# Side-chain changes in a minibinder for a Bacteroidaceae mobilization protein

The target was a mobilization protein from Bacteroidaceae, possibly a single domain of it.

Target sequence: MEIQRQHLQEKTDTETKHKAEVSRLNALLIKAADWLPLFRSMLRVEKQCLAVGFTKEQTTRLMTGKPMEYRGEPYSDEHKHKFKADDVTAQVGRLEGKLMLAINGANIGEWFKEQFERLRKRIELRSENKKGTGLKF

Starting binder: SMGLTAKQKAILDKAIRARTFLAAIIKKADANGNLSKYEKKELRAFKKLYKALSKEIKRLQAKE

Computed backbone of the complex, before any changes:
Amino acid sequence: MEIQRQHLQEKTDTETKHKAEVSRLNALLIKAADWLPLFRSMLRVEKQCLAVGFTKEQTTRLMTGKPMEYRGEPYSDEHKHKFKADDVTAQVGRLEGKLMLAINGANIGEWFKEQFERLRKRIELRSENKKGTGLKF
Amino acid sequence: SMGLTAKQKAILDKAIRARTFLAAIIKKADANGNLSKYEKKELRAFKKLYKALSKEIKRLQAKE
Repeated sequence: MEIQRQHLQEKTDTETKHKAEVSRLNALLIKAADWLPLFRSMLRVEKQCLAVGFTKEQTTRLMTGKPMEYRGEPYSDEHKHKFKADDVTAQVGRLEGKLMLAINGANIGEWFKEQFERLRKRIELRSENKKGTGLKF
Repeated sequence: SMGLTAKQKAILDKAIRARTFLAAIIKKADANGNLSKYEKKELRAFKKLYKALSKEIKRLQAKE
């Protein structure tokens, strides 16, 4: 048997073994999410952490439930906008049997809503100034 | 890298993060003396899941 044929077969066998092992691991995660509501909530919040822009390492820290000091620009898919978070505390908390991503104690959705309202007020203030609340003599 | 594709490594990374979450939940629940019957049943399931995930992660992380 040629050495090249043996090496190709060994590489193929290794790839097949890895595919089976990863498939088993993934199936375990899916099955657990189907049967364990808190675990399903964890997977949802983990996905949310990554989607708003936390790194894998930051997400891992958040999933322990400990508060984390954070500076960044989390992304809101609802508003299609990155909002500045300057020296805030991020945390994954538990409320009514569900996990929630929070910034400064506010659920992330509420936090984004507050940031968006601040942005709108700034735009409105600029528009009012341009309409000429100028000085009169 | 252990010969895993990027997609396969992402699944492994997700499992590792899930294990970290389970460890934290188990530790907190073990310290709580006031769990309901449902919460005790859930804790047993989390402990079983933690063990199963740890076994599969270790198998994938074994020397290659």

Nothing here was measured in a lab: all structures and effects on binding were computed predictions.

## L53Q

Following L53Q, the complex showed poorer predicted binding than the starting design, which remained the current lead. Leu53, in the binder's second helix, had rested against the target's Leu28 and Leu29. Glutamine instead formed a hydrogen bond to target Arg24, and the binder sat differently. The polar contact was probably a poor trade for hydrophobic packing.

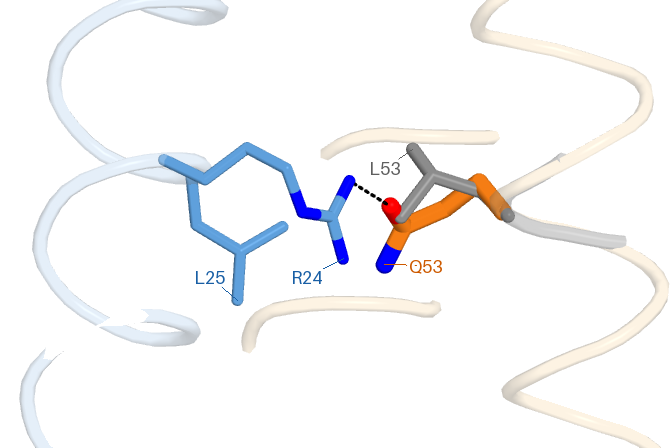
L53Q near target Arg24 and Leu25, with the old binder overlaid on the new pose, the old side chain gray, the new one orange and target residues blue. Each close-up shows one of several predicted models, with close polar atoms joined by dashes; the discussion ignores those that don't recur across predictions.

## E42W

The E42W variant looked like a far worse binder in the prediction and was dropped. Glu42, in the binder's second helix, had only grazed the target's Leu38 and Arg94. Tryptophan lay against target Trp35, Leu36 and Pro37, so it gained contacts, but its bulk may have fitted awkwardly there.

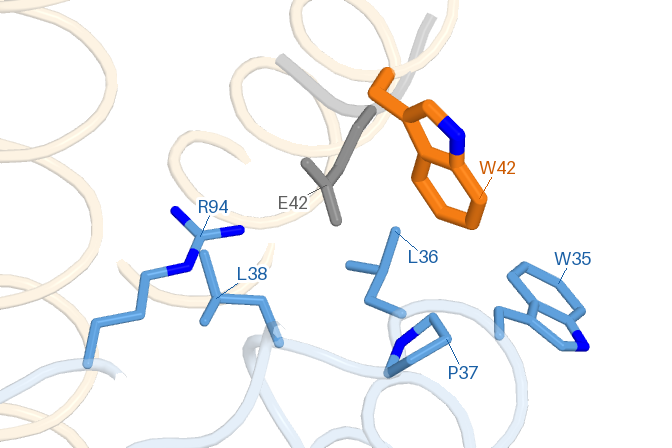
E42W beside target Trp35, Leu36, Pro37, Leu38 and Arg94.

## F46L

According to the model, F46L likely diminished binding sharply, and the current lead stayed. Phe46, on the binder's second helix, had nestled against target Leu36 and Leu38. With leucine, the binder could not be placed reliably, so any role for the lost ring remained a guess.

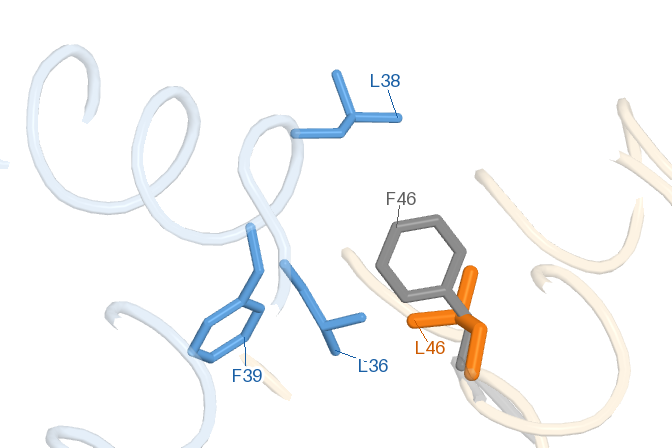
F46L overlaid on the earlier design's pose, with target Leu36, Leu38 and Phe39.

## L4K

In the modelled complex, the L4K variant bound far less favorably than the current lead and was set aside. Leu4, in the binder's N-terminal loop, had leaned on target His18, whereas lysine found no lasting partner. Binder Leu60 also lost target Val22, although binder Ile11 gained target Leu25. The leucine may have helped pin down this end of the interface.

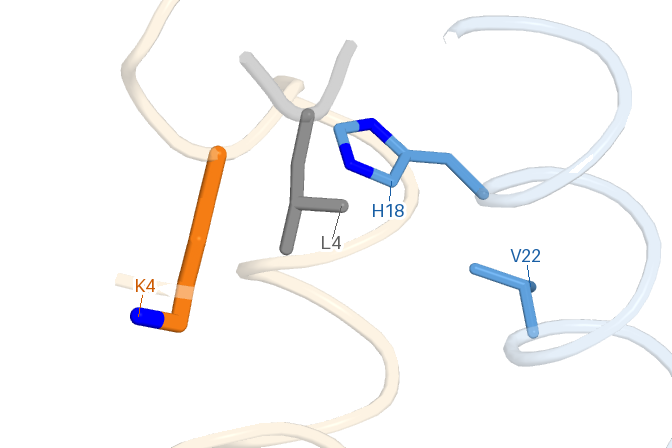
L4K near target His18 and Val22.

## L22K

With L22K, the binder was expected to hold the target far less avidly, so leucine stayed. Leu22, in the binder's first helix, had touched target Phe39. The candidate had no trustworthy placement, but the cost of burying a charge against a hydrophobic surface was a plausible explanation.

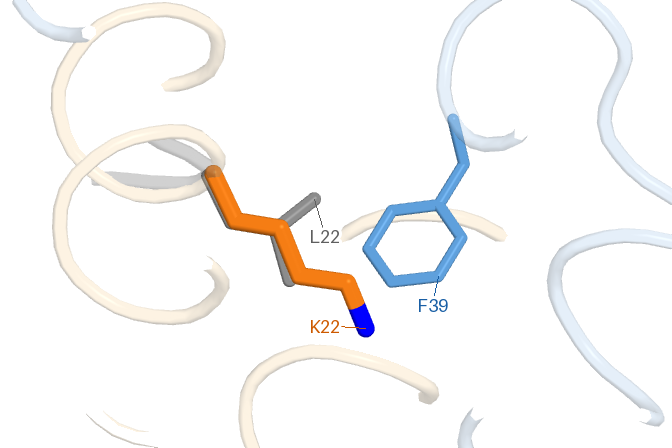
L22K overlaid on the earlier design's pose, with target Phe39.

## I25Y

Following I25Y, the complex showed improved predicted binding, and this candidate became the current lead. Ile25, in the binder's first helix, had made no consistent contact, while the longer tyrosine reached target Met42.

Its neighbors adjusted too. Binder Phe21 exchanged target Met42 and Leu99 for Glu46, against which binder Arg17 stopped packing. Binder Glu42 settled onto target Leu38, and binder Phe46 gained target Phe39. The benefit may have come both from filling unused space and from this repacking.

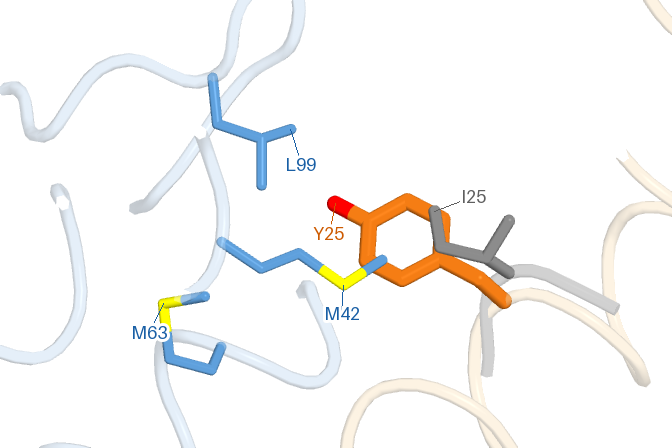
I25Y with target Met42, Met63 and Leu99.

## E42D

The E42D variant looked neither better nor worse in the model and was not kept. In the current lead, binder Glu42 touched target Leu38 and formed a salt bridge with target Arg94. The shorter aspartate held neither contact, suggesting that they contributed little.

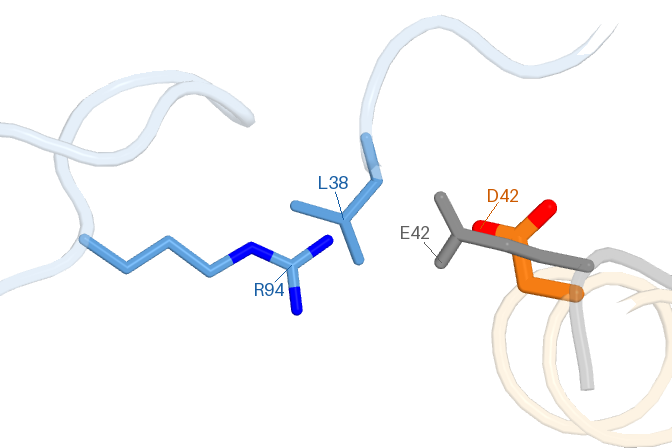
E42D near target Leu38 and Arg94.

## F21Y

From what the model said, F21Y likely enhanced binding, and it joined I25Y in the current lead. Phe21, in the binder's first helix, had lain against target Glu46 and Met63. Tyrosine kept both contacts, added target Thr60 and formed a hydrogen bond to Glu46. Its hydroxyl probably helped by giving the carboxylate a partner without sacrificing the ring's packing.

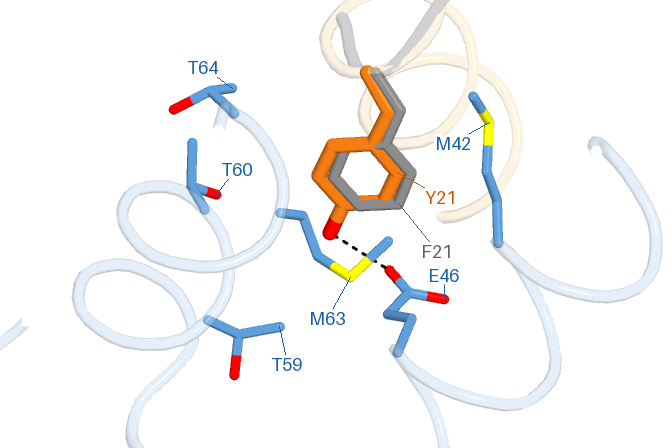
F21Y among target Met42, Glu46, Thr59, Thr60, Met63 and Thr64.

## E42M

In simulations, the E42M variant was predicted to bind less favorably than the current lead and was discarded. Binder Glu42's contacts with target Leu38 and Arg94 gave way to a methionine contact with target Leu36. The lost salt bridge was an unlikely cause, since aspartate had lost it without penalty. Methionine and tryptophan both reached Leu36, hinting that a large hydrophobic residue here disturbed the fit around that target loop.

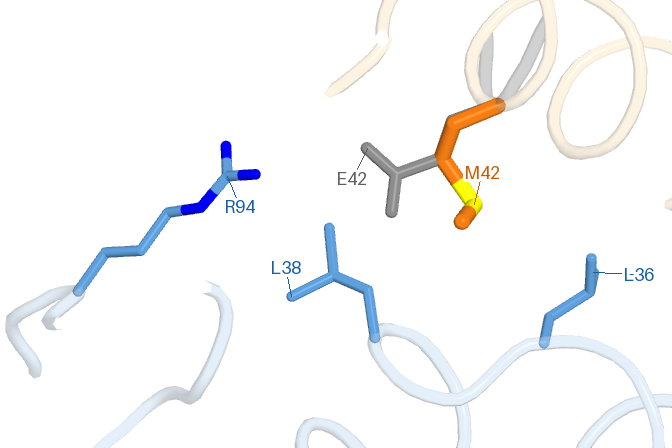
E42M with target Leu36, Leu38 and Arg94.

## K63A

With K63A, the binder was predicted to bind much as before, and the current lead stood. Lys63, at the end of the binder's second helix, had pressed against the similarly charged target Lys17. Alanine merely brushed target His18. Relief from repulsion may have offset the lost packing, or neither mattered much.

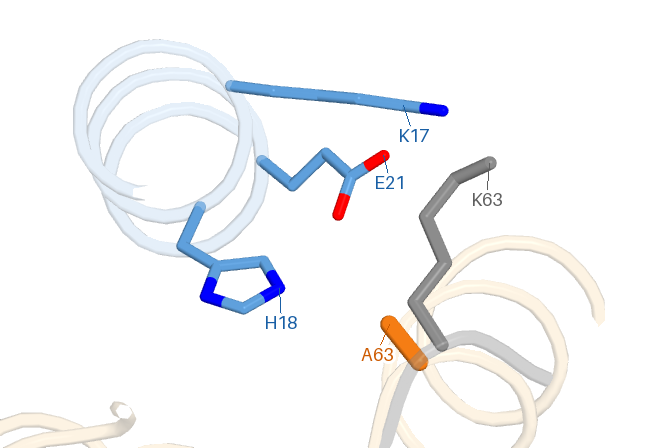
K63A near target Lys17, His18 and Glu21.

## I11V

Following I11V, computed binding was essentially unchanged, so isoleucine remained. Ile11, in the binder's first helix, had contacted target Val22 and Asn26. Valine preserved both and also touched target Leu25, so a smaller branched side chain apparently did the same job.

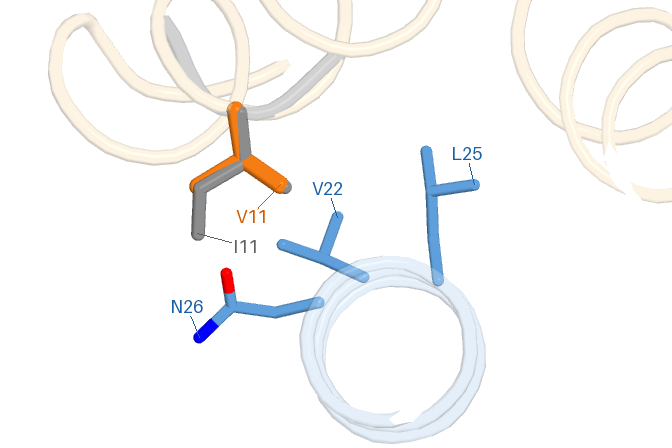
I11V beside target Val22, Leu25 and Asn26.

## F46V

The F46V variant looked about equal to the current lead in predicted binding and was not adopted. Binder Phe46 had by now spanned target Leu36, Leu38, Phe39 and Met42, while valine only skimmed the two leucines. New contacts may have compensated: binder Leu22, Ala45 and Arg59 met target Met42, Trp35 and Glu21, respectively.

F46L had fared much worse, but in a binder lacking Tyr21 and Tyr25. Perhaps those tyrosines made the ring dispensable, though no candidate tested that directly.

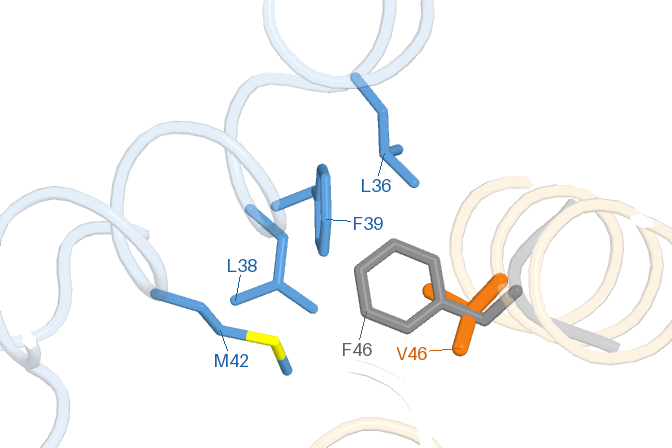
F46V with target Leu36, Leu38, Phe39 and Met42.

## L49F

By the model's account, L49F likely had no real effect on binding, and leucine was retained. Leu49, in the binder's second helix, had sat among target Leu28, Ala32 and Phe39. Phenylalanine added target Leu36, but binder Leu22, Ala45 and Leu53 lost touch with target Phe39, Leu36 and Leu29, respectively. The larger ring seemed to gain contact at its neighbors' expense.

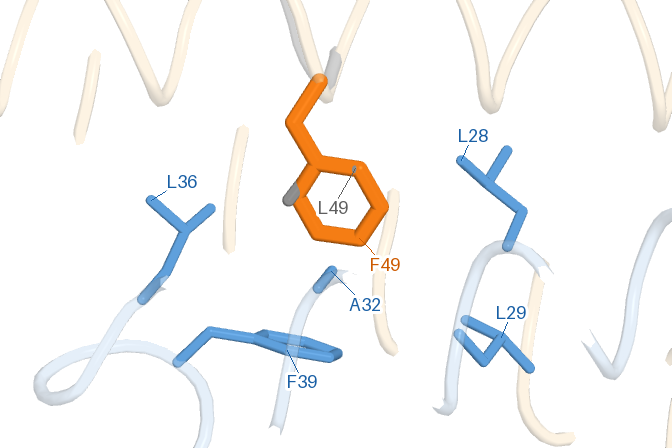
L49F among target Leu28, Leu29, Ala32, Leu36 and Phe39.

## R59K

In the modelled complex, the R59K variant bound about as favorably as the current lead and did not replace it. Arg59, in the binder's second helix, had been close to target Arg24, and lysine preserved that pairing of positive charges. Binder Glu56 stopped packing against Arg24, at no evident cost.

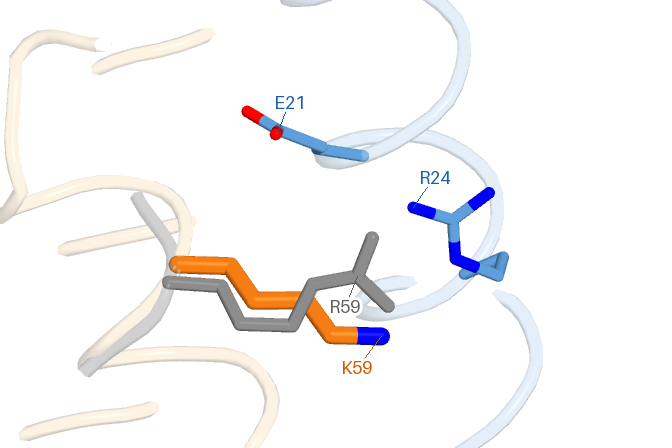
R59K near target Glu21 and Arg24.

## A45L

With A45L, the binder was expected to bind about as avidly as before, so alanine stayed. At this position on the binder's second helix, both side chains touched target Leu36. The extra carbons found no new partner, which may explain the tie.

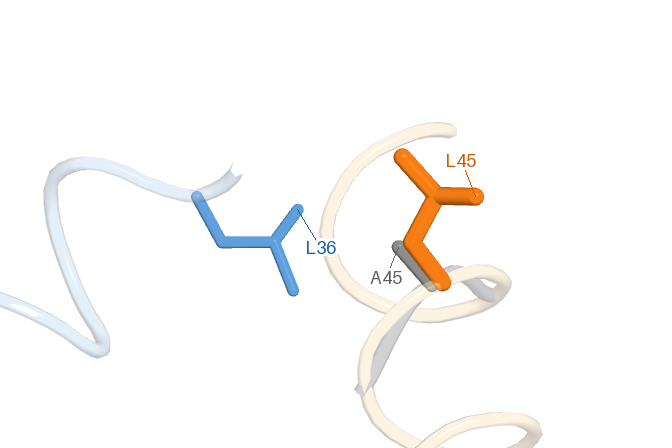
A45L beside target Leu36.

## R59Y

Following R59Y, the complex showed much the same predicted binding, leaving the current lead in place. Tyrosine removed the binder's positive charge near target Arg24 but made only glancing contact with that residue and Glu21. Elsewhere, binder Ile11 picked up target Leu25. The repulsion had probably been minor.

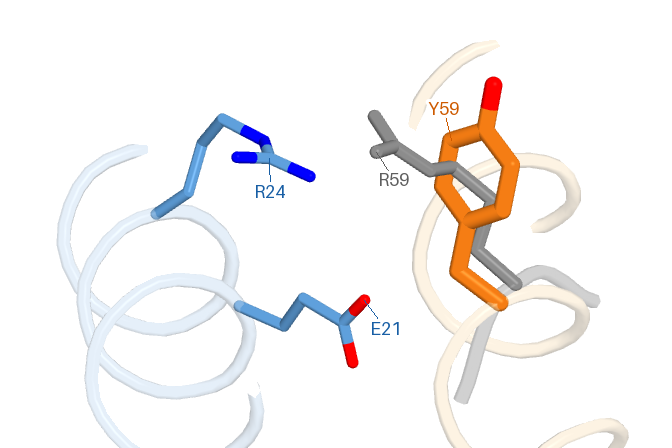
R59Y near target Glu21 and Arg24.

## The best candidate: I25Y with F21Y

The top design carried I25Y and F21Y. It was predicted to bind far better than the start, with a confidently modelled interface.

Final binder: SMGLTAKQKAILDKAIRARTYLAAYIKKADANGNLSKYEKKELRAFKKLYKALSKEIKRLQAKE

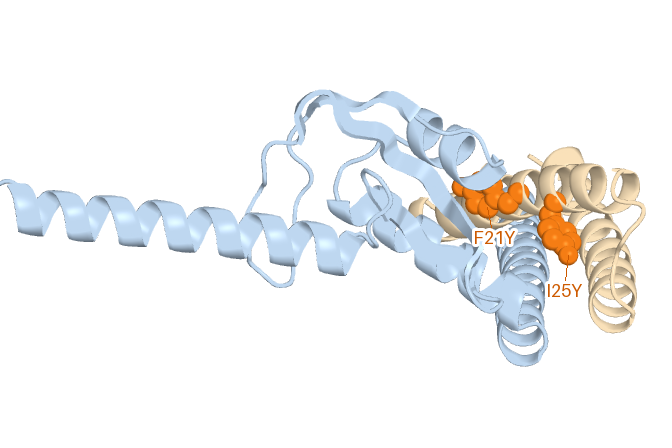
The final complex, with the target pale blue, the binder pale orange and the side chains changed by F21Y and I25Y as orange spheres.

## What this target wants from a binder

The predictions favored two helices covering the target's hydrophobic surface around Leu28, Leu29, Leu36 and Phe39. On the binder's first helix, they favored tyrosine at position 25 to reach target Met42, and tyrosine at 21 to combine packing with a hydrogen bond to target Glu46.

Binder positions 4, 22 and 53 were predicted to do better with leucine than with the charged or polar replacements tried. Phenylalanine was the safer choice at 46, although valine was tolerated once both tyrosines were present. Position 42 accepted either acidic residue, positions 11, 45 and 49 allowed another hydrophobic size, and 59 and 63 were indifferent to the changes made.

The predictions argued against lysine at 4 or 22, glutamine at 53 and large hydrophobic residues at 42. Extra bulk appeared to pay only where the target offered both room and a suitable partner.